The target is a glyoxalase/fosfomycin resistance/dioxygenase domain-containing protein, and the sequence used here may be just one domain of it. Its binding site spreads across several strands and the neighbouring helices and loops.

Target sequence: MLLAPYLTFYGNCRAAFEFYEMALGGKIMAMISFADMPADATAPEIANDLIMHAHMTIGEQTLMASDAPPEQAGSPTQGICLSLQVDDAAEAETLFGRLAEGGTVQMPLQETFWATRFGMVTDRFGTPWMVNCSNDWRPDQP

The starting design was a 66-residue minibinder: SLYMRLQALFYDEDVTLDEVLEVFEELSPKKQKFVRAFMKKNGKDPKKVIVVMEFVLIRGSEYFYQ

Backbone model:
């Protein structure tokens, strides 16, 4: 059994994945669009530039996504975010700063009782993230 | 499962087209038709064929073959 995040975008999947490649050091393994299918294999009303399926790795983890038609955008799923575990506080600062560009910071990256660095940000594509660096942190008390 | 076999092939740097096509032959006829349409347009690069097969296994083919 494998568990992997599957993100839904509404026209900007390619831009989001290219951003994650730059910002997080992800590697886009493959990306196929509706333009990669013959016209007779898919419904002709689907915009060719929509991403039918994308697969990338970030470290040893898989991230997948696709575009849904923009008119299907609705209320986003709540209570889920992607958590990045990093070993180095400077790396956490760099990754958080990149994710925050054009995005919305819910919790600035900071020292907490449980982490050397912890922060929460929604990126410019609407993907919610946590960045956590706890390898060097020891709690002063329970 | 076909999905787990496909993931193993995806991360195998030595994957051959024959290994990928063994998974392809186990797809349902509708899924094979979709993947074959992709290969006709784009060729049979093993990694690309794997990704379109990953799509049809996750999303099914009902979106485009109803």
């Amino acid at each position: 059994m494998l568990l992997a995040p599957y993100l839904t975008f509404y026209g900007n999947c390619r831009a989001a994945f290219e951003f994650y490649e730059m910002a997080l050091g992800g590697k886009i393994m493959a990306m196929i669009s509706f333009a990669d299918m013959p016209a007779d294999a898919t419904a002709p009303e689907i915009a060719n530039d929509l991403i039918m399926h994308a697969h990338m790795t970030i470290g040893e983890q898989t991230l997948m996504a696709s575009d849904a038609p923009p008119e299907q955008a609705g209320s986003p799923t709540q209570g889920i975010c992607l958590s990045l575990q990093v070993d180095d506080a400077a790396e956490a600062e760099t990754l958080f700063g990149r994710l925050a560009e054009g995005g919305t910071v819910q919790m600035p990256l900071q020292e907490t009782f449980w982490a050397t660095r912890f922060g929460m940000v929604t990126d410019r594509f609407g993907t919610p993230w946590m960045v956590n660096c706890s390898n060097d942190w020891r709690p002063d008390q329970p | 499962s076909l999905y787990m076999r496909l993931q193993a092939l995806f991360y195998d740097e030595d994957v051959t087209l024959d290994e990928v096509l063994e998974v392809f032959e186990e797809l349902s006829p509708k899924k094979q038709k979709f993947v074959r349409a992709f290969m006709k347009k784009n060729g049979k690069d093993p990694k690309k064929v794997i990704v379109v097969m990953e799509f049809v296994l996750i999303r099914g083919s009902e979106y485009f073959y109803q």

On the target's strands, His53 and His55 lay among the nonpolar side chains of Met29, Ile32, Met52 and Met64, while the stretch from Phe34 to Pro38 formed a flank. The binder covered this site with its first, third and fourth helices. All structures described here, like every gain, loss or tie, were computed rather than measured.

The first design changed valine 51 to isoleucine and isoleucine 58 to tryptophan, and it ranked lower than the start. In the binder's fourth helix, Val51 had rested on the target's Ala30 and Ile32, and Ile58 on its Tyr6 and Met64. The altered binder could not be placed reliably. Both replacements were larger, so crowding was plausible, but neither could be blamed individually.

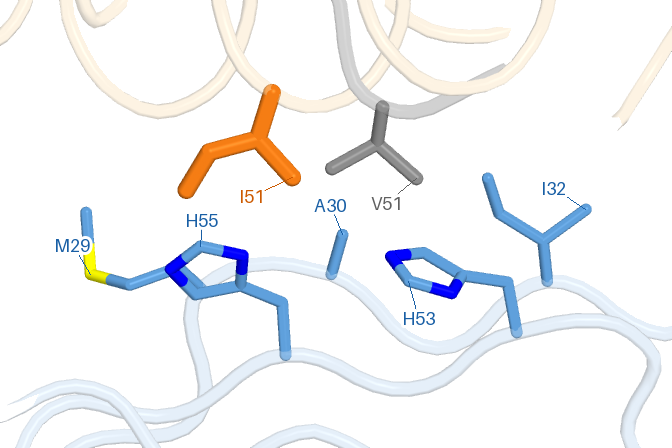
Valine 51 to isoleucine near the target's Ala30 and Ile32, with the old side chain gray, the new one orange and target residues blue. In every panel, a dashed line is a polar contact in that particular model; the text goes by what most predictions agree on, which may be fewer bonds.

Changing tyrosine 11 to arginine gave a predicted gain. From the first helix, the tyrosine had hydrogen-bonded to the target's His55 and Thr62 and leaned on Thr57, whereas the arginine only grazed the target's Glu60. A positive charge near that acidic loop residue may have helped, although the contacts alone did not explain the gain. This became the best design so far.

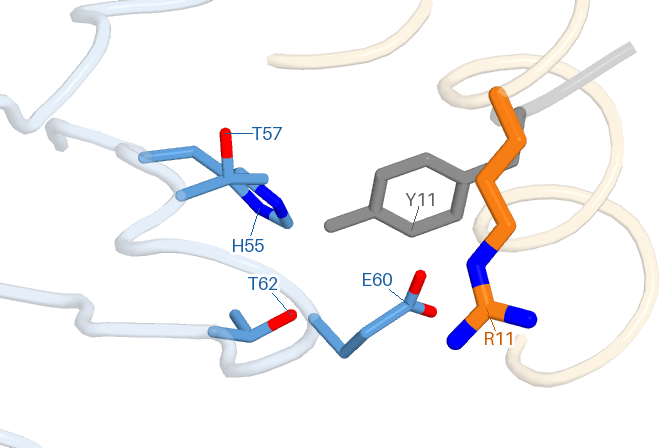
Tyrosine 11 to arginine, with the target's His55, Thr57, Glu60 and Thr62.

With phenylalanine 64 changed to isoleucine, the binder was predicted to bind more tightly. Neither side chain, late in the fourth helix, held a lasting contact with the target in this comparison. Elsewhere, the binder's Arg59 gained a hydrogen bond to the backbone of target Met52, and its Lys41 stopped packing against target Asp36. Any benefit was probably indirect. Ile64 was carried forward with Arg11.

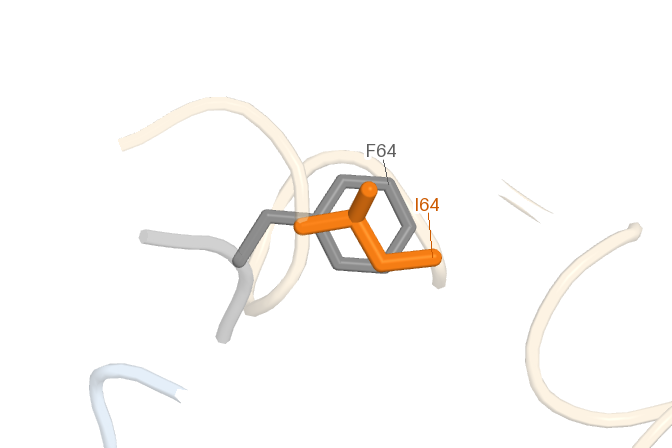
Phenylalanine 64 to isoleucine, with no target residue near enough to be drawn.

Glutamate 54 to lysine brought a large predicted loss. This fourth-helix glutamate had hydrogen-bonded to both His53 and His55 of the target and packed against them and Met64. With lysine, no dependable binding arrangement emerged. A carboxylate can accept hydrogen bonds from histidines, whereas lysine's positively charged tip can only donate them, which probably suited this spot poorly.

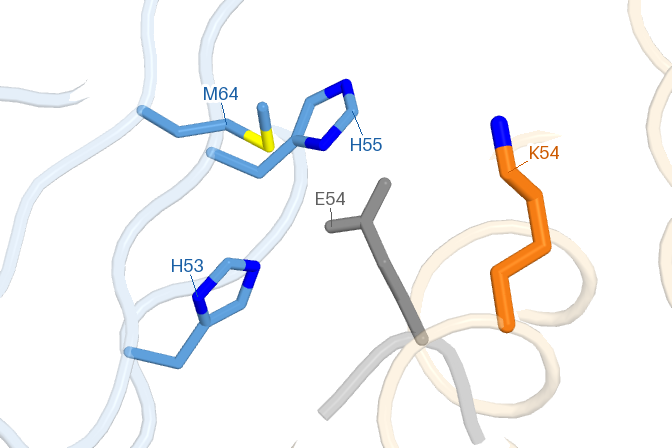
Glutamate 54 to lysine, beside the target's His53, His55 and Met64.

A design combining glutamate 54 to methionine with tyrosine 63 to glutamate ranked far lower, and its position on the target was uncertain. Methionine offered length but no carboxylate for the histidines. The second change put a charge where the binder's Tyr63 had lain against the target's nonpolar Phe34 and Met37. Either could have contributed.

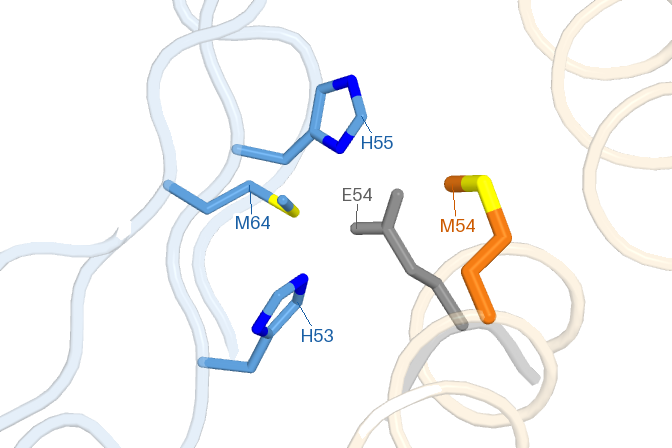
Glutamate 54 to methionine, with the target's His53, His55 and Met64.

Tyrosine 3 to valine, together with glutamate 54 to leucine, underperformed badly in silico. The binder's Tyr3, in the first helix, had touched target Leu2, and the model gave no trustworthy picture of the new contacts. Leucine's side chain cannot hydrogen-bond to the histidines, a likely cost, though the effect of Val3 was not separated from it.

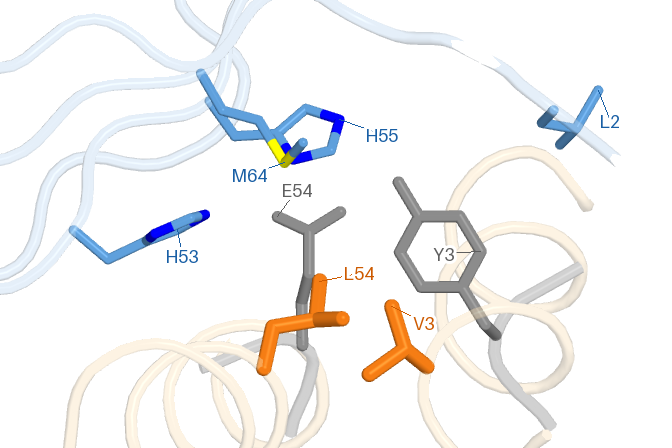
Glutamate 54 to leucine and tyrosine 3 to valine, with the target's Leu2, His53, His55 and Met64.

When phenylalanine 38 was changed to tryptophan, predicted affinity was lower. The phenylalanine, in the third helix, had packed against the target's Ile32 and Asp36, but the tryptophan kept only Asp36. The binder's Phe34 picked up both residues, while its Ala37 lost target Pro38 and its Lys41 lost a hydrogen bond to the backbone of target Met37. The larger ring seemed to unsettle the fit along this flank, and Phe38 stayed.

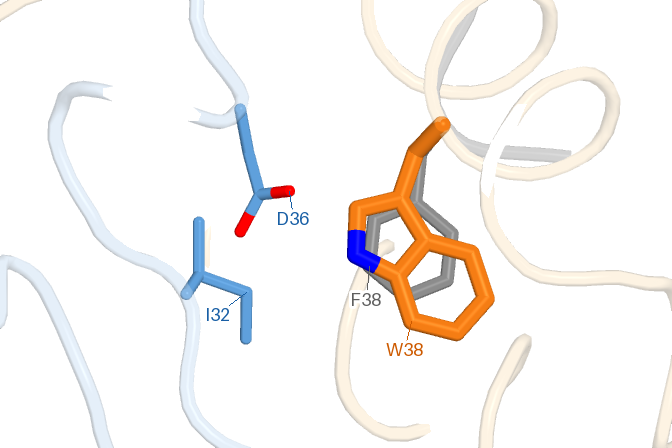
Phenylalanine 38 to tryptophan near the target's Ile32 and Asp36, with the old binder laid onto the new pose.

Pairing glutamate 13 to glutamine with glutamate 54 to lysine gave a binder predicted to bind far more weakly. Glu13, in a binder loop, had only brushed target Lys27, and the new complex could not be modelled with confidence. Lys54 alone had already caused a similar drop, so the result said little about Gln13 except that it offered no rescue.

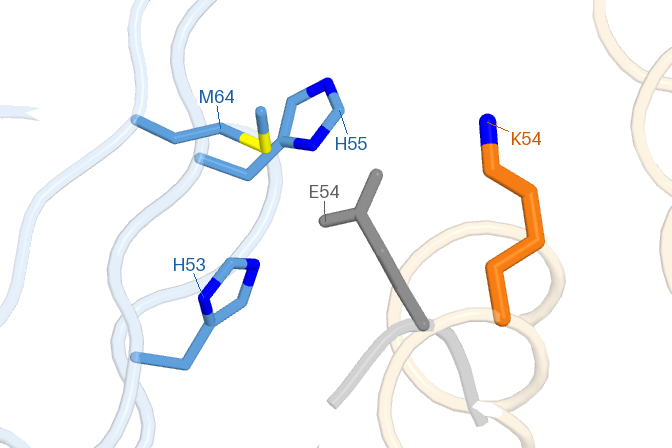
Glutamate 54 to lysine, shown with the target's His53, His55 and Met64.

The design with glutamate 54 changed to glutamine ranked far lower and lacked a reliable placement. Glutamine has nearly the same size and shape as glutamate and can still form hydrogen bonds, but it is neutral. This suggested that the target's histidine pair favored the charged carboxylate itself.

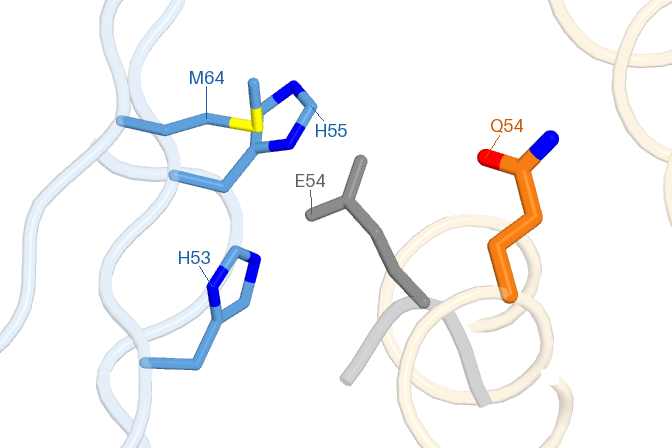
Glutamate 54 to glutamine, next to the target's His53, His55 and Met64.

For glutamate 54 to aspartate, the predicted loss was large. Aspartate kept the charge and still hydrogen-bonded to the target's His53 and His55, but it no longer packed against them or Met64. The binder's Phe38 and Val52 also lost touch with target Ile32. Charge was apparently not enough: with one carbon fewer, the side chain may have reached the histidines only at the expense of the surrounding fit.

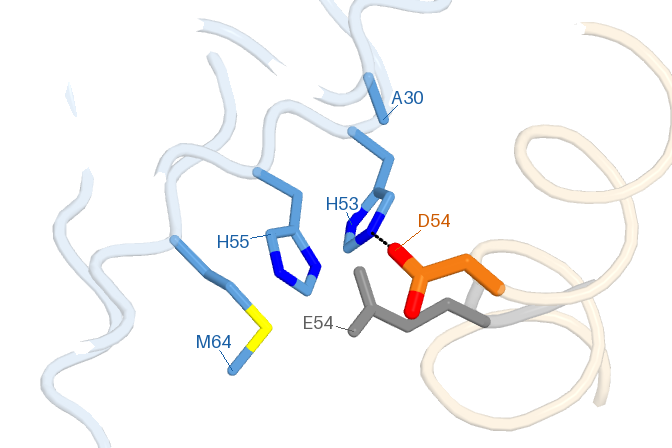
Glutamate 54 to aspartate, with the target's Ala30, His53, His55 and Met64.

Changing phenylalanine 10 to valine and tyrosine 65 to asparagine produced a design that outperformed the best so far in silico. In the first helix, Val10 kept the phenylalanine's contacts with the target's Met29 and His55, while loop position 65 had no persistent contact in either form. The binder's Arg11 now packed against target Thr57 and Glu60 and hydrogen-bonded to the Gly59 backbone, although some packing was lost elsewhere, including binder Val51 against target Ile32. A smaller neighbour may have let the arginine settle in, but neither change was tested alone. Both were carried forward.

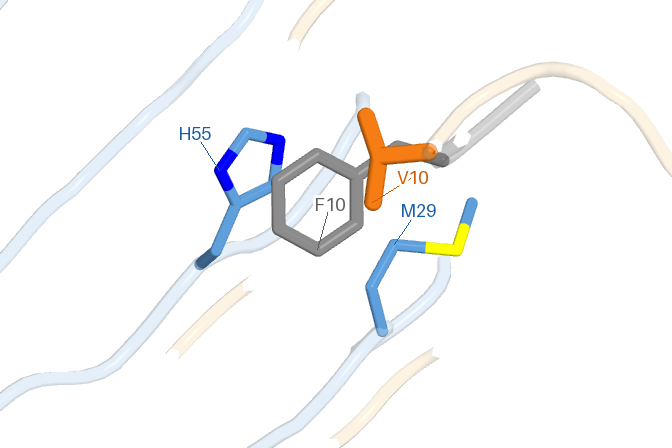
Phenylalanine 10 to valine, against the target's Met29 and His55.

Glutamate 54 to phenylalanine left predicted affinity much lower. The ring touched target His55, but both histidine hydrogen bonds and the contact with Met64 disappeared. The binder's Arg11 also lost its hold on the target's Thr57, Gly59 and Glu60. New contacts elsewhere, including a hydrogen bond from binder Gln7 to target Thr62, apparently did not compensate.

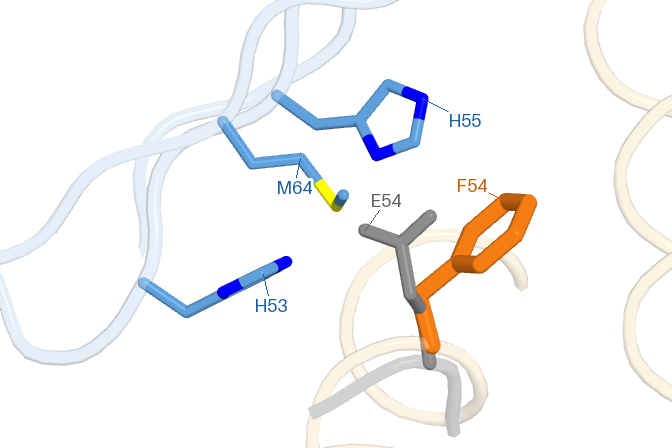
Glutamate 54 to phenylalanine, with the target's His53, His55 and Met64.

Leucine 2 to proline, made with isoleucine 58 to leucine, ranked about level with the best design so far. Binder position 2, at the start of the first helix, had no regular contact before or after, and Leu58 met target Met64 just as isoleucine had. Contacts along the target's flank shifted without a net benefit, and neither change was kept.

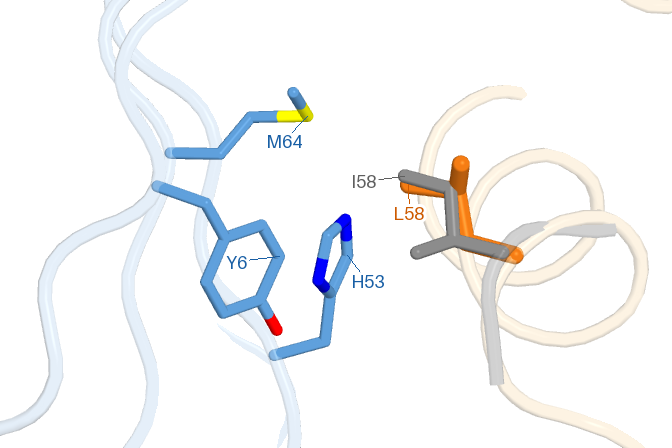
Isoleucine 58 to leucine, near the target's Tyr6, His53 and Met64.

Valine 52 to phenylalanine, also with isoleucine 58 to leucine, made little predicted difference. From the fourth helix, Phe52 kept the valine's contact with target Ile32 and added target Met52. However, the binder's Phe34 lost that same methionine, so the new ring may have traded one contact for another. The pair was not adopted.

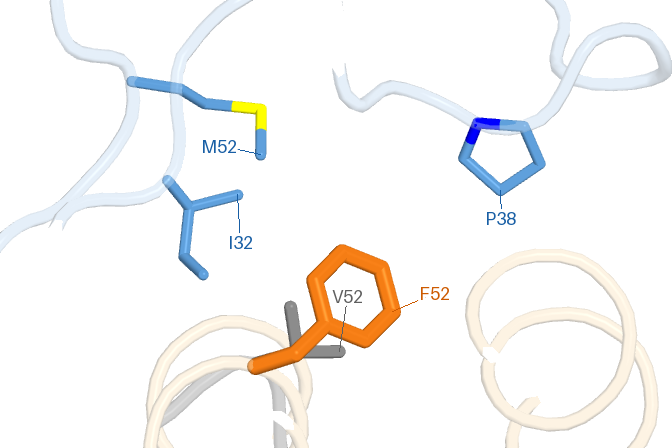
Valine 52 to phenylalanine, with the target's Ile32, Pro38 and Met52.

On its own, isoleucine 58 to leucine left predicted affinity essentially unchanged. These nonpolar side chains are the same size, and both rested on target Met64. The result also implied that Pro2 and Phe52 had each been roughly neutral. Ile58 remained.

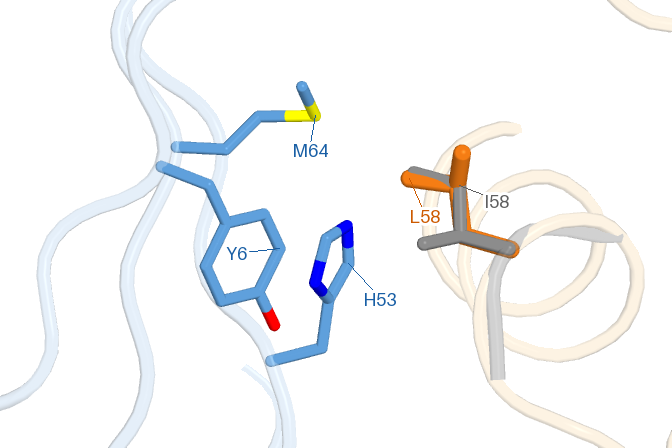
Isoleucine 58 to leucine, shown with the target's Tyr6, His53 and Met64.

A design with glutamate 54 to aspartate and phenylalanine 55 to glutamate was predicted to bind much more weakly, with no credible placement on the target. The binder's Phe55 had covered target Met52 and His53, and a charged side chain would be a poor match for the methionine. Still, Asp54 alone had been very costly, so the share due to Glu55 was unknown.

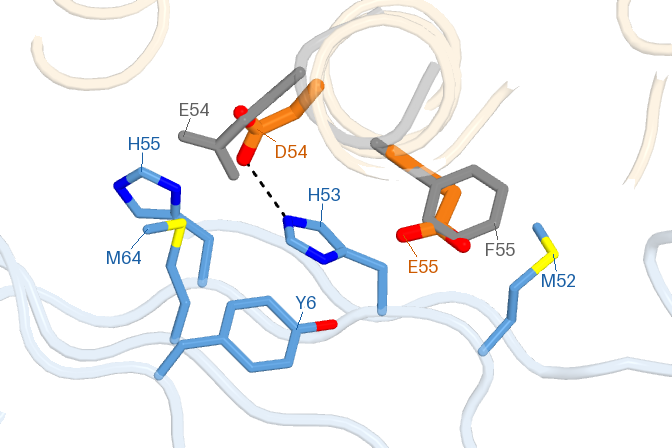
Glutamate 54 to aspartate and phenylalanine 55 to glutamate, with the target's Met52, His53, His55 and Met64.

Glutamine 7 to histidine and glutamate 22 to alanine together were about neutral in silico. In the first helix, His7 touched target Leu2 as glutamine had, while position 22, in the second helix, stayed clear of the target. A few other contacts shifted, including a lost hydrogen bond from binder Arg11 to the backbone of target Gln61. Neither change was retained.

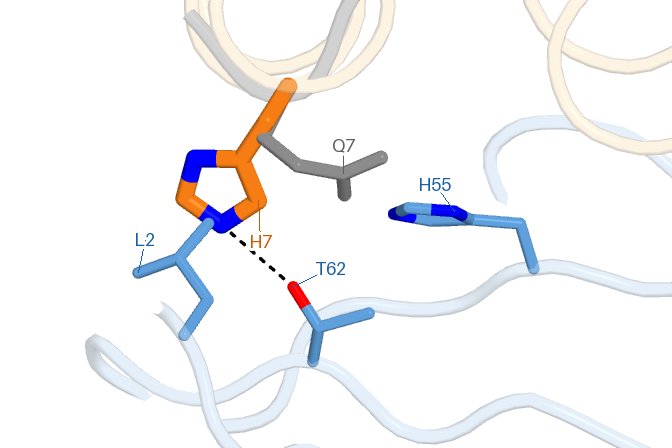
Glutamine 7 to histidine, with the target's Leu2, His55 and Thr62.

The best design overall carried four changes: phenylalanine 10 to valine, tyrosine 11 to arginine, phenylalanine 64 to isoleucine and tyrosine 65 to asparagine. It ranked far higher than the start, and its interface was predicted with confidence.

Final sequence: SLYMRLQALVRDEDVTLDEVLEVFEELSPKKQKFVRAFMKKNGKDPKKVIVVMEFVLIRGSEYINQ

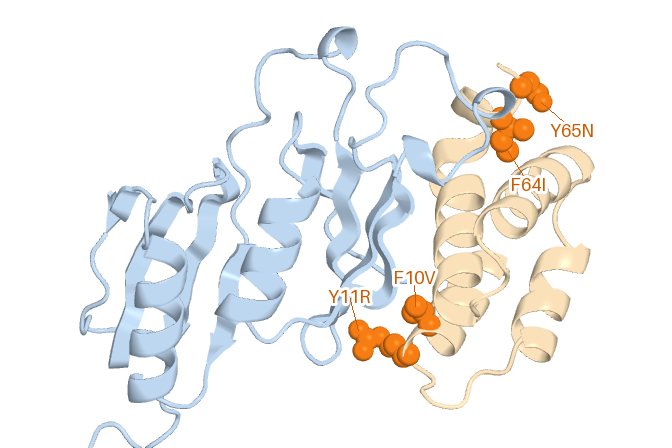
The whole final complex, with the target pale blue, the binder pale orange and the side chains that differ from the start as orange spheres.

Above all, the predictions favored glutamate at binder position 54, apparently for having both the charge and the reach to engage the target's His53 and His55. Nonpolar binder residues surrounded it: Phe55 on target Met52, Val51 on Ala30, valine or phenylalanine at 52 on Ile32, and isoleucine or leucine at 58 on Met64. In the third helix, the binder's Phe34 and Phe38 covered the target's Met37, while Lys41 and Asn42 hydrogen-bonded to the nearby backbone. In the first helix, the models favored arginine at 11, beside the target's Glu60 loop. They also preferred isoleucine at 64, and valine at 10 in company with asparagine at 65.

The predictions argued most strongly against replacing the binder's Glu54, even with aspartate or glutamine. They also disfavored tryptophan at 38 and enlarging positions 51 and 58 together.